Client: Let's start with the incumbent, a 112-residue nanobody, and its target, a bacterial DUF2190 family protein. How does the starting design sit? The two chains are these.

Target sequence: MGRQIGEQLAGRSILRLPVAKGTKLVDGDIVALNAEGYAVQASKAADLVAAGAAQEHADNTAGENGDCYVRVQRGVFVLKNEGDIKETDLLKPCYFAGPDSVTLTADGSSVAGKVFAVEGDVVAVDMF

Starting nanobody: EVQLVESGGGLVQAGGSLRLSCVASGITISNRIMAWYRQPPGNERDWVATIMNGQKLYADSVKGRFTVSRDNAKNTLYLQMNSLEPEDTATYYCWDWYKKIWGQGTLVTVSS

This is the structural model for those sequences.
């Protein structure tokens, strides 16, 4: 039902994740864990694990790995559609194409989540 | 019955600012995916911005210049448009993702 797509999933887990060295995250950024287990901004890169959306600003640009933490909410989030995701792709995995965009093409990237809903240029992506 | 009513459009000089409003009735916007679209004269309707809870997403052409927001107490969606360019000239529509409902639109004209 459409109600579930637009509803806030309040009370879902918020993770406190250590931030990678040299990384700055702002409220609303889509966050992933790198291969070492530290939070970075999502991007088209291999070996990322999607985490969710940052709930605060965290600036580790001058620090070492884990010198600060960021609260990240798990849930459903909207990302830009690279143009290849259709409503018939519901529940299929999609992959990061950039810090706020997704594609069905896996090459050189990591799973962002599952397609939850599609509206043209925008995809709701399930990152539970 | 669900209605979305846009307002705040008008004529503005390039570099200027406008704030558009979309007042909703028949739905509560606080738990919805809401969006702004625009239709330039003689062209297709283009996506501008989407808001879901506190998350905001923007088309590349407006990112950094436009801000979508909402006031849940007034059941109203906003689009703050800064640094307007002639290419921003369009009728702007508010959109409710679930009901698939448009408002009637508000015209923004940006003159050089």
């Amino acid at each position: 039902m459409g109600r579930q797509i637009g509803e806030q999933l309040a009370g879902r887990s918020i993770l406190r994740l250590p931030v990678a060295k040299g990384t700055k995250l702002v409220d609303g950024d889509i966050v992933a864990l790198n291969a070492e287990g530290y939070a970075v901004q999502a991007s088209k890169a291999a070996d990322l694990v999607a985490a969710g959306a940052a709930q605060e600003h965290a600036d580790n640009t001058a620090g070492e790995n884990g010198d600060c933490y960021v609260r990240v909410q798990r849930g459903v989030f909207v990302l830009k559609n690279e143009g290849d995701i259709k409503e018939t792709d519901l529940l299929k995995p999609c992959y990061f194409a950039g810090p706020d965009s997704v594609t069905l093409t896996a090459d050189g990237s990591s799973v962002a989540g599952k397609v939850f809903a599609v509206e043209g240029d925008v995809v709701a992506v399930d990152m539970f | 019955e669900v209605q979305l009513v846009e307002s705040g459009g008008g004529l503005v000089q390039a570099g200027g600012s406008l704030r558009l409003s979309c007042v909703a009735s028949g739905i509560t916007i606080s738990n919805r995916i809401m969006a702004w679209y625009r239709q330039p004269p003689g062209n297709e309707r283009d996506w501008v911005a989407t808001i879901m809870n506190g998350q905001k997403l923007y088309a590349d052409s407006v990112k950094g210049r436009f801000t979508v927001s909402r006031d849940n107490a007034k059941n109203t969606l906003y689009l703050q448009m800064n640094s307007l360019e002639p290419e921003d000239t369009a009728t702007y529509y508010c959109w409710d993702w679930y009901k698939k409902i448009w408002g009637q639109g508000t015209l923004v004209t940006v003159s050089s």

Consultant: Residues are numbered straight along each chain as shown, not by an antibody scheme. The nanobody lies against a mostly apolar strand of the target, Val76 to Lys80, and its neighbours. From CDR1, the binder's Ile33 touches the target's Ile5, Gly6 and Val78. From CDR2, Met52 rests on Val76 and Val78, Leu57 covers Val78, Leu79, Lys80, Asp100 and Val122, and the Gln55 side chain hydrogen-bonds to the backbone of Val78. From CDR3, Trp97 covers Ala117, Val118, Glu119 and Val122, while Tyr98 touches Gly6. Charged pairs frame the site: the binder's Asp60 with the target's Lys80, Lys63 with Asp100, and Lys100 with Glu119. All of this, structures and rankings alike, is computed from predicted complexes and not measured, so real binding remains unknown.

Client: First round: I33L/Y98G, one substitution in CDR1 and one in CDR3. Rank it against the incumbent: which binds the target more strongly?

Consultant: The incumbent is predicted to bind much more strongly, so it stays. Ile33 touches the target's Ile5, Gly6 and Val78, and Tyr98 touches Gly6. With Leu33 and Gly98 the model settles on no reliable placement, so there are no new contacts to read. Glycine has no side chain to replace the tyrosine's, which may contribute, but the pair can't be separated.

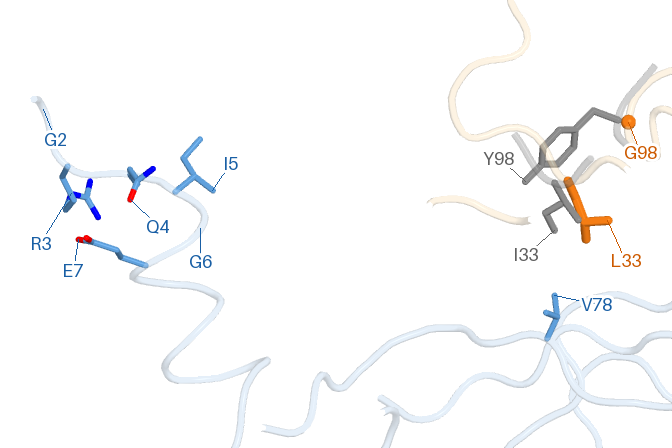
I33L/Y98G, with the old side chains in gray, the new ones in orange and the target's residues, including Ile5, Gly6 and Val78, in blue. Each close-up shows one of several predicted models, with close polar atoms joined by dashes; the description keeps to bonds found in a majority of the models.

Client: Next, L57T/Y98N. Leu57 is at the end of CDR2, and Tyr98 is in CDR3 again. Is it an upgrade?

Consultant: No, a steep predicted downgrade, and the incumbent is unchanged. Leu57 spans the target's Val78, Leu79, Lys80, Asp100 and Val122, while Tyr98 meets Gly6. The variant has no dependable pose. Threonine is smaller and more polar than leucine, so it probably covers that apolar patch less well; how much Asn98 adds to the loss is unknown.

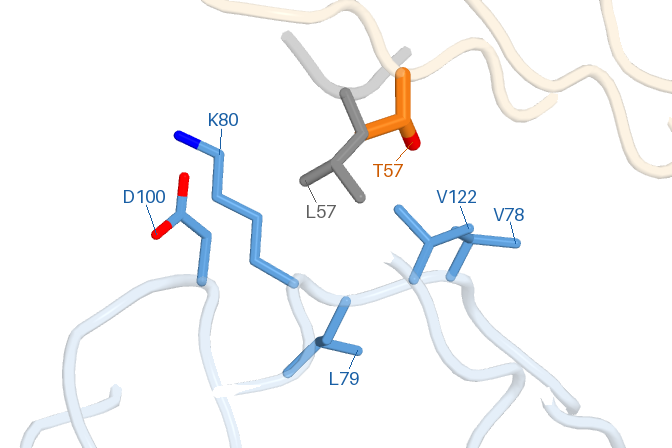
L57T, shown with the target's Val78, Leu79, Lys80, Asp100 and Val122.

Client: Then W97L/Y98P, two neighbours in CDR3. Would it tighten or loosen the grip on the target?

Consultant: Loosen it, and by a wide margin, according to the prediction. The incumbent is kept. Trp97 lies across the target's Ala117, Val118, Glu119 and Val122, and Tyr98 touches Gly6. Leucine is still apolar but much smaller and not aromatic, so it likely leaves part of that surface bare. Pro98 changes the neighbouring residue too, and with no trustworthy pose the two effects stay tangled.

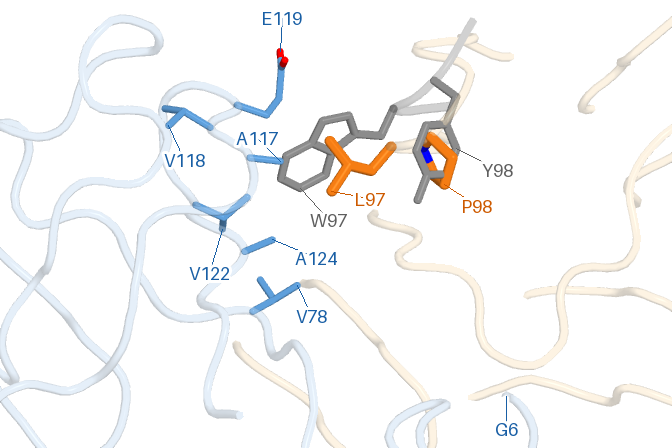
W97L/Y98P, beside the target's Gly6, Ala117, Val118, Glu119 and Val122.

Client: M52I/Y98M pairs a CDR2 substitution with a CDR3 one. Explain whether this variant gains or loses affinity for the target compared with the incumbent.

Consultant: It loses a great deal of predicted affinity, and the incumbent carries on. Met52 rests on the target's Val76 and Val78, and Tyr98 on Gly6. Both replacements are apolar, so lost greasiness is not an obvious culprit. The model can't place the variant convincingly, and the contacts don't explain why.

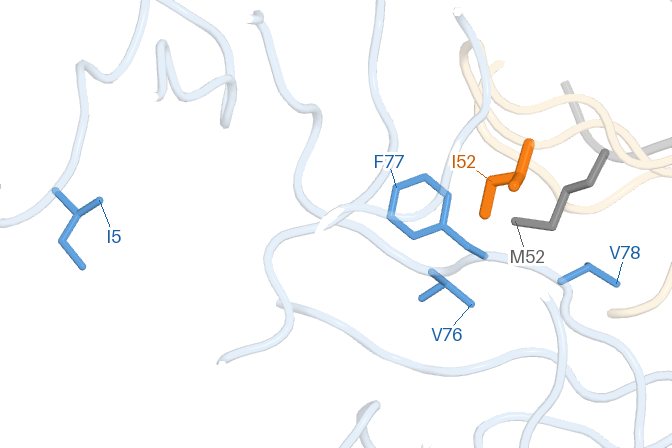
M52I, near the target's Val76, Phe77 and Val78.

Client: W97D/Y98F returns to the CDR3 neighbours. I'm wondering whether this change makes the nanobody a weaker binder of the target.

Consultant: Yes, a far weaker one by prediction, so the incumbent holds. Trp97 has been covering the target's Ala117, Val118, Glu119 and Val122. Aspartate is small and negatively charged, a poor match for apolar neighbours and for the like-charged Glu119, which is a plausible reason for the loss. Phe98 keeps the aromatic ring of Tyr98, yet the variant as a whole finds no firm pose.

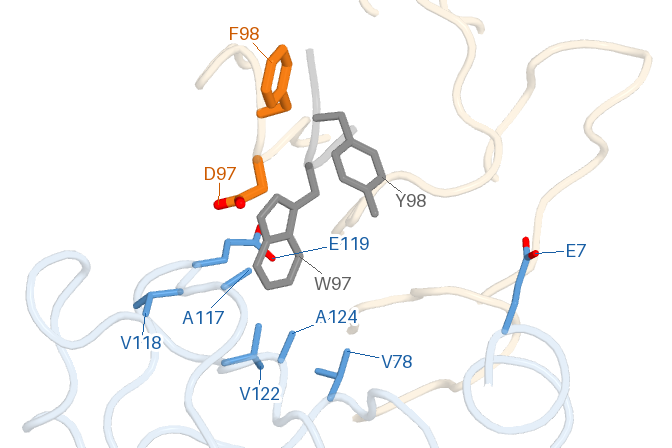
W97D/Y98F, facing the target's Ala117, Val118, Glu119 and Val122.

Client: Now M52V/Q55M, both in CDR2. Which is predicted to bind more strongly, this variant or the incumbent?

Consultant: The incumbent, by a large predicted margin, and it remains the reference. Met52 touches the target's Val76 and Val78. Gln55 touches Phe77 and Val78, and its side chain hydrogen-bonds to the backbone of Val78. Methionine can't replace that side-chain hydrogen bond, which may matter here. Val52 is also shorter than Met52, and no credible pose exists to apportion the damage.

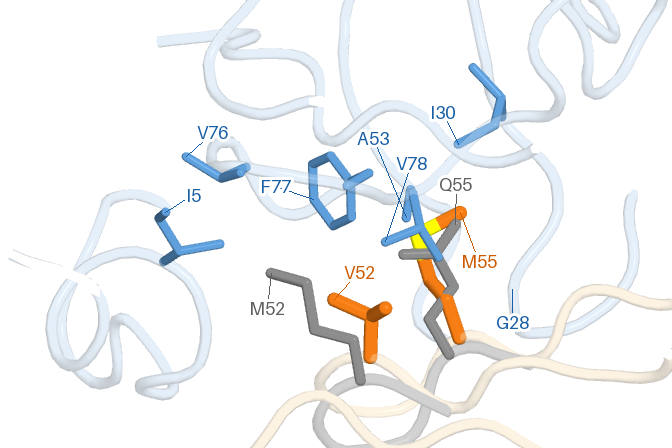
M52V/Q55M, laid onto the earlier design's pose, with the target's Val76, Phe77 and Val78.

Client: M52L/W97M makes one substitution in CDR2 and one in CDR3. Is that an upgrade?

Consultant: No, it is a predicted downgrade, though less severe than the previous ones, and the incumbent stays. This time the new contacts are readable. Leu52 touches the target's Phe77 in place of Val76 and Val78. Met97 keeps Ala117 and Glu119 but gives up Val118 and Val122. Methionine is slimmer than tryptophan and has no ring, which probably accounts for the thinner cover at 97.

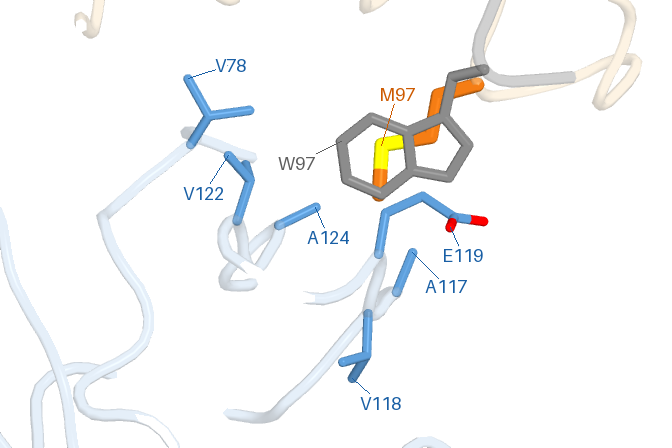
W97M, with the target's Ala117, Val118, Glu119 and Val122.

Client: M52L again, now with L57P, so both changes are in CDR2. Tighten or loosen?

Consultant: Loosen, heavily, in the prediction. Neither substitution is carried forward. Leu57 covers the target's Val78, Leu79, Lys80, Asp100 and Val122, and Met52 covers Val76 and Val78. No pose for the variant can be relied on. Proline is smaller than leucine and stiffens the backbone, so it may disturb this part of CDR2, but Leu52 came along with it.

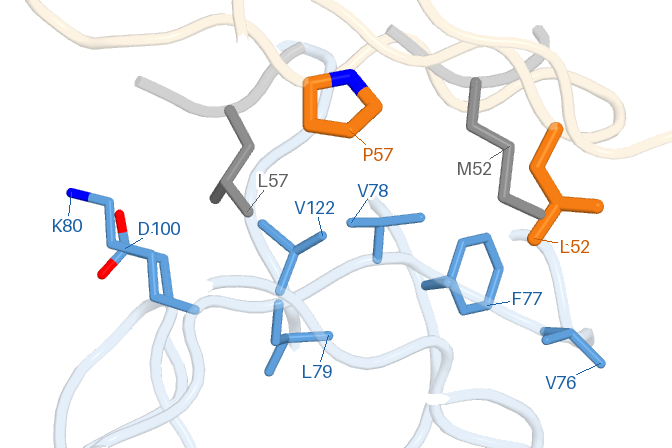
M52L/L57P, against the target's Val76, Val78, Leu79, Lys80 and Val122.

Client: I33L comes back with a different partner, Y98M. Does this variant gain or lose affinity relative to the incumbent?

Consultant: It loses predicted affinity, again by a lot, and the incumbent survives. Here the losses can be seen. Leu33 keeps the target's Val78 but drops Ile5 and Gly6. Met98 makes no lasting contact, where Tyr98 touched Gly6. Trp97, itself unchanged, also loses Val118. Leucine is as apolar as isoleucine but differently branched, so shape may matter at 33.

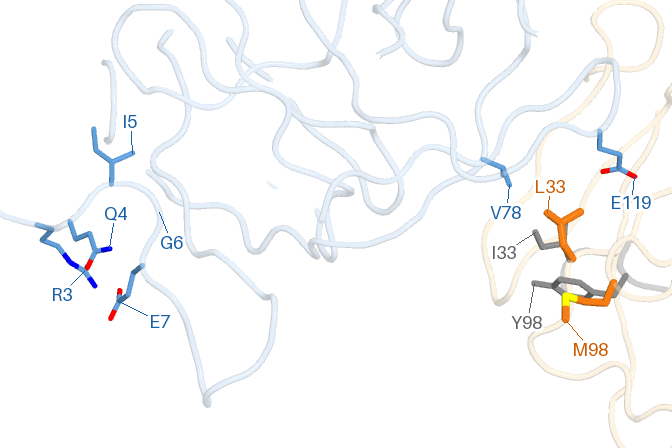
I33L/Y98M, around the target's Ile5, Gly6 and Val78.

Client: L57P/A59P puts two prolines around Tyr58 at the end of CDR2. Does it make for a weaker binder?

Consultant: Yes, a much weaker one as modelled, and the incumbent is retained. Leu57 has the broad contact already described, while Ala59 only grazes the target's Lys80. Between them, the backbone of Tyr58 hydrogen-bonds to Lys80. Two prolines restrict the backbone there, which might upset that stretch. The variant's pose is too uncertain to confirm it.

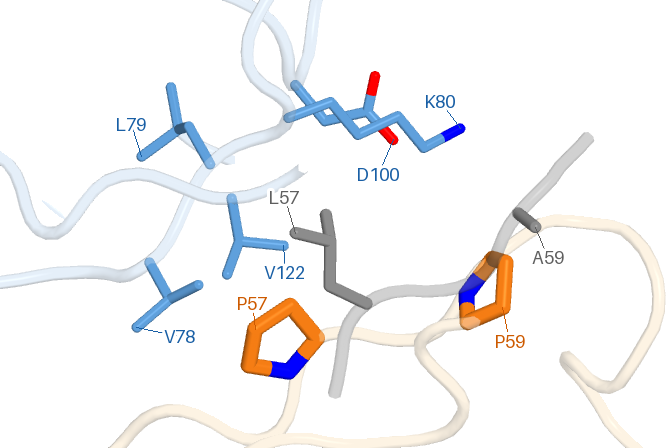
L57P/A59P, near the target's Val78, Leu79, Lys80, Asp100 and Val122.

Client: N53M/Y58F stays in CDR2. Rank it against the incumbent.

Consultant: The incumbent is predicted to bind more strongly; the difference is clear but not among the largest. Asn53 touches the target's Gln8, and Met53 has no lasting contact. Phe58 keeps the hydrogen bond to Lys80, as expected for a bond made by the backbone. The visible loss is therefore at 53, where a polar partner for Gln8 has gone, though Y58F can't be cleared of blame.

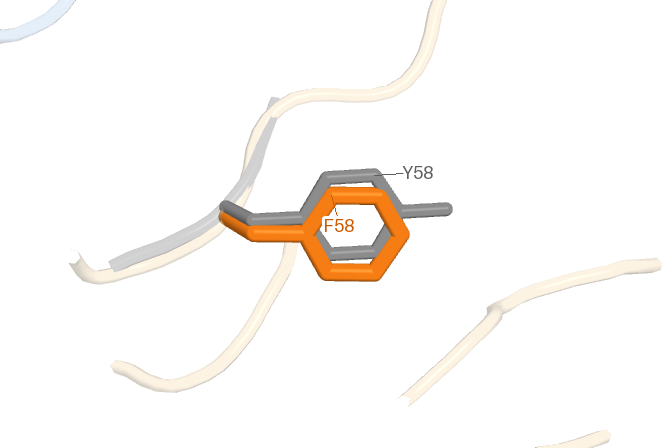
Y58F, a position with no target residue close enough to be drawn.

Client: I33H/Y98K changes CDR1 and CDR3 together. An upgrade?

Consultant: No, a severe downgrade by prediction, and the incumbent is untouched. Ile33 sits on the target's Ile5, Gly6 and Val78, and Tyr98 on Gly6. Histidine is more polar than isoleucine and likely suits those apolar neighbours less. Lys98 also swaps an aromatic ring for a charged chain. The model offers no secure pose, so the shares are unknown.

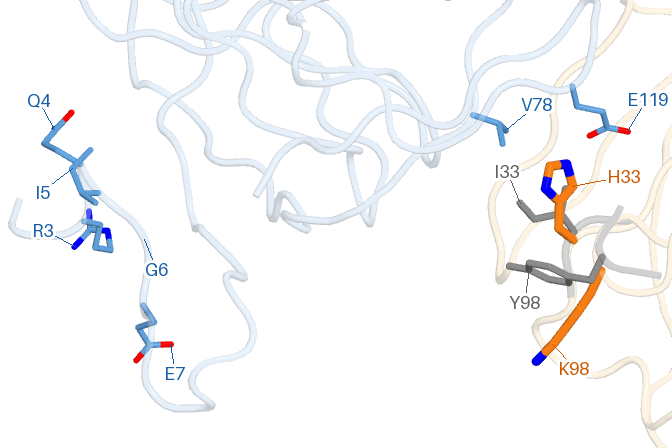
I33H/Y98K, beside the target's Ile5, Gly6 and Val78.

Client: M34L/M52F: Met34 is in CDR1 and makes no steady target contact, and Met52 is the CDR2 residue on Val76 and Val78. Would the pair tighten or loosen the grip?

Consultant: Tighten it, the prediction says, so both substitutions are carried forward in a new incumbent. Leu34 still has no steady target contact. Phe52 touches Val78 but no longer Val76, so the contact list at 52 is actually shorter and doesn't explain the gain. A broad aromatic ring may suit Val78 well, but M34L could also be helping from within the nanobody.

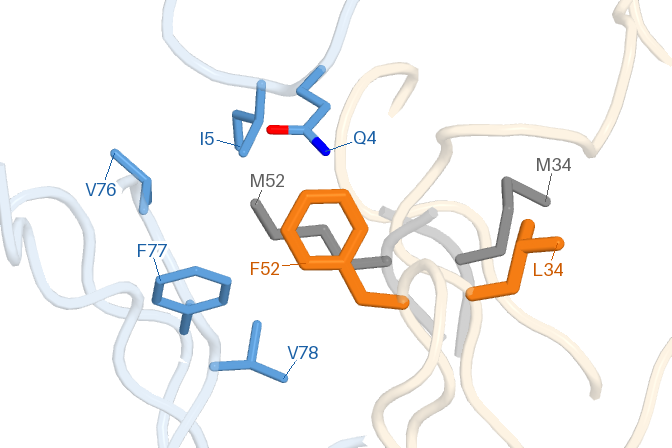
M34L/M52F, with the target's Val76, Phe77 and Val78.

Client: On that new incumbent, I33Q/Q55I. Ile33 now touches only the target's Val78, and Gln55 still has Phe77 and Val78. Does the variant gain or lose affinity?

Consultant: It loses predicted affinity on a large scale, and the incumbent with Leu34 and Phe52 stays. Isoleucine at 55 can't make the side-chain hydrogen bond that Gln55 gives to the backbone of Val78, while Gln33 puts a polar group where an apolar one touched Val78. Either could hurt, and no believable pose shows which does.

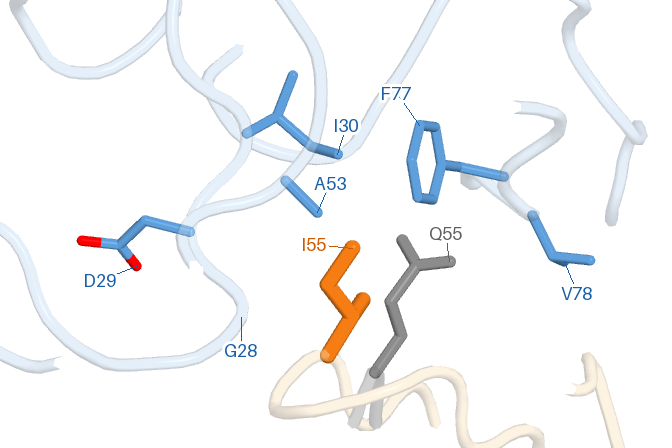
Q55I, near the target's Gly28, Ile30, Phe77 and Val78.

Client: I29L/Y98D. Neither Ile29 in CDR1 nor Tyr98 in CDR3 has a steady target contact in this incumbent. Does the change make a weaker binder?

Consultant: Not weaker; stronger, by prediction, and both substitutions join the incumbent. Asp98 now meets the target's Arg3, and their opposite charges plausibly favour each other. Gln55 also picks up Gly28. Leu29 still makes no steady contact with the target, so any contribution from it would be indirect and can't be ruled out.

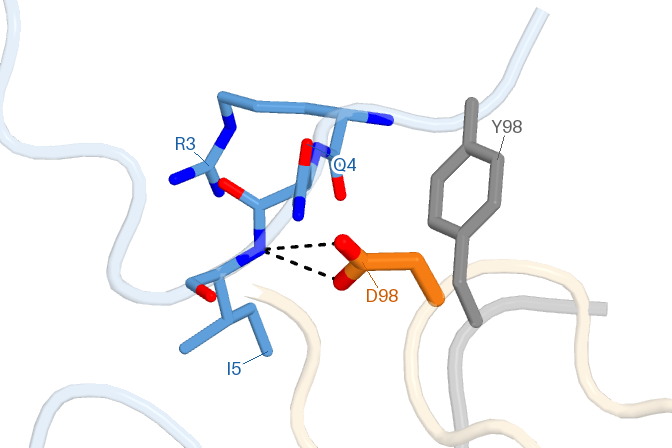
Y98D, with the target's Arg3, Gln4 and Ile5.

Client: S30E/G54N. Ser30 in CDR1 just brushes the target's Gln4, and Gly54 in CDR2 just brushes Asp27 and Gly28. Which ranks higher, the variant or the incumbent?

Consultant: The variant is predicted to bind more strongly, and it becomes the incumbent with both substitutions. The Asn54 side chain hydrogen-bonds to the target's Asp27 and to the backbone of the target's Ala54, and it lies against Asp27 and Gly28. Glycine has no side chain to do this. Gln55 loses Gly28 in exchange. Glu30 makes no steady contact, so the visible gain is at 54, although the pair was tried only together.

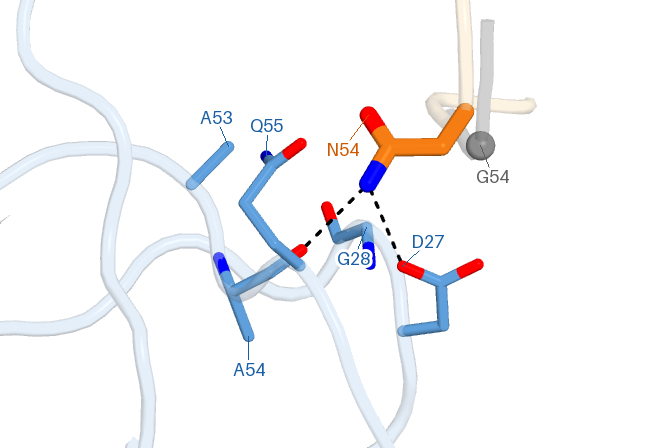
G54N, beside the target's Asp27, Gly28 and Ala54.

Client: N54G/W97L takes position 54 back to glycine and puts leucine at 97 in CDR3. An upgrade on this incumbent?

Consultant: No, a drastic predicted downgrade, so Asn54 and Trp97 stay. Gly54 loses both hydrogen bonds and every steady contact. Leu97 keeps only the target's Glu119, where Trp97 covered Ala117, Val118, Glu119, Val122 and Ala124. Thr50 gains Val78 and Phe52 gains Val76, evidently too little to compensate. Leucine's smaller size likely explains the lost cover at 97, but the two losses come together.

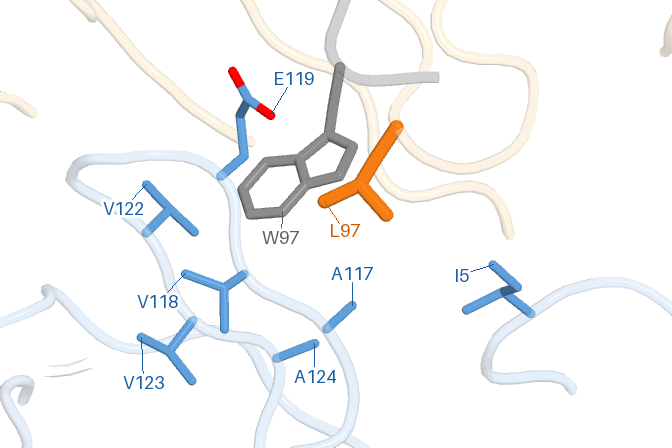
W97L, facing the target's Ala117, Val118, Glu119, Val122 and Ala124.

Client: Which design is the overall best, then?

Consultant: The incumbent from the S30E/G54N round. It carries I29L, S30E, M34L, M52F, G54N and Y98D, and it is predicted to bind far more strongly than the starting design.

Final nanobody: EVQLVESGGGLVQAGGSLRLSCVASGITLENRILAWYRQPPGNERDWVATIFNNQKLYADSVKGRFTVSRDNAKNTLYLQMNSLEPEDTATYYCWDWDKKIWGQGTLVTVSS

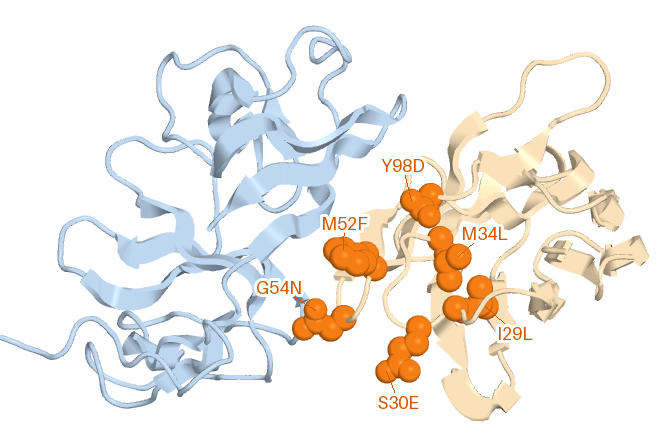
The whole final complex, target in pale blue and nanobody in pale orange, with the side chains that differ from the start as orange spheres.

Client: What does this target want from a binder?

Consultant: The predictions favor apolar cover over the Val76 to Lys80 strand and the neighbouring Ala117 to Ala124 region, with polar and charged groups placed where they have partners.

Position 97 favors tryptophan: leucine, methionine and aspartate all sit in losing variants, and the readable poses show reduced cover. Position 57 favors leucine over threonine or proline. Position 33 favors isoleucine over leucine, histidine or glutamine. At 52, phenylalanine appears in a winning pair, while isoleucine, valine and leucine appear only in losing ones.

Position 55 favors glutamine, whose side chain reaches the backbone of Val78; methionine and isoleucine can't do that. Position 54 favors asparagine, for Asp27 and the backbone of the target's Ala54. At 98, aspartate near Arg3 is promising, but it was tried only with I29L, and that contact is not among the steady ones in the final pose. The charged pairs at 60, 63 and 100 persist from start to finish and look worth keeping, though no round tests them.

What to avoid is shrinking the large apolar residues, placing negative charge at 97 by Glu119, and adding proline around 57 to 59. Every round changes two residues at once, so these are preferences with shared credit, not proven single effects.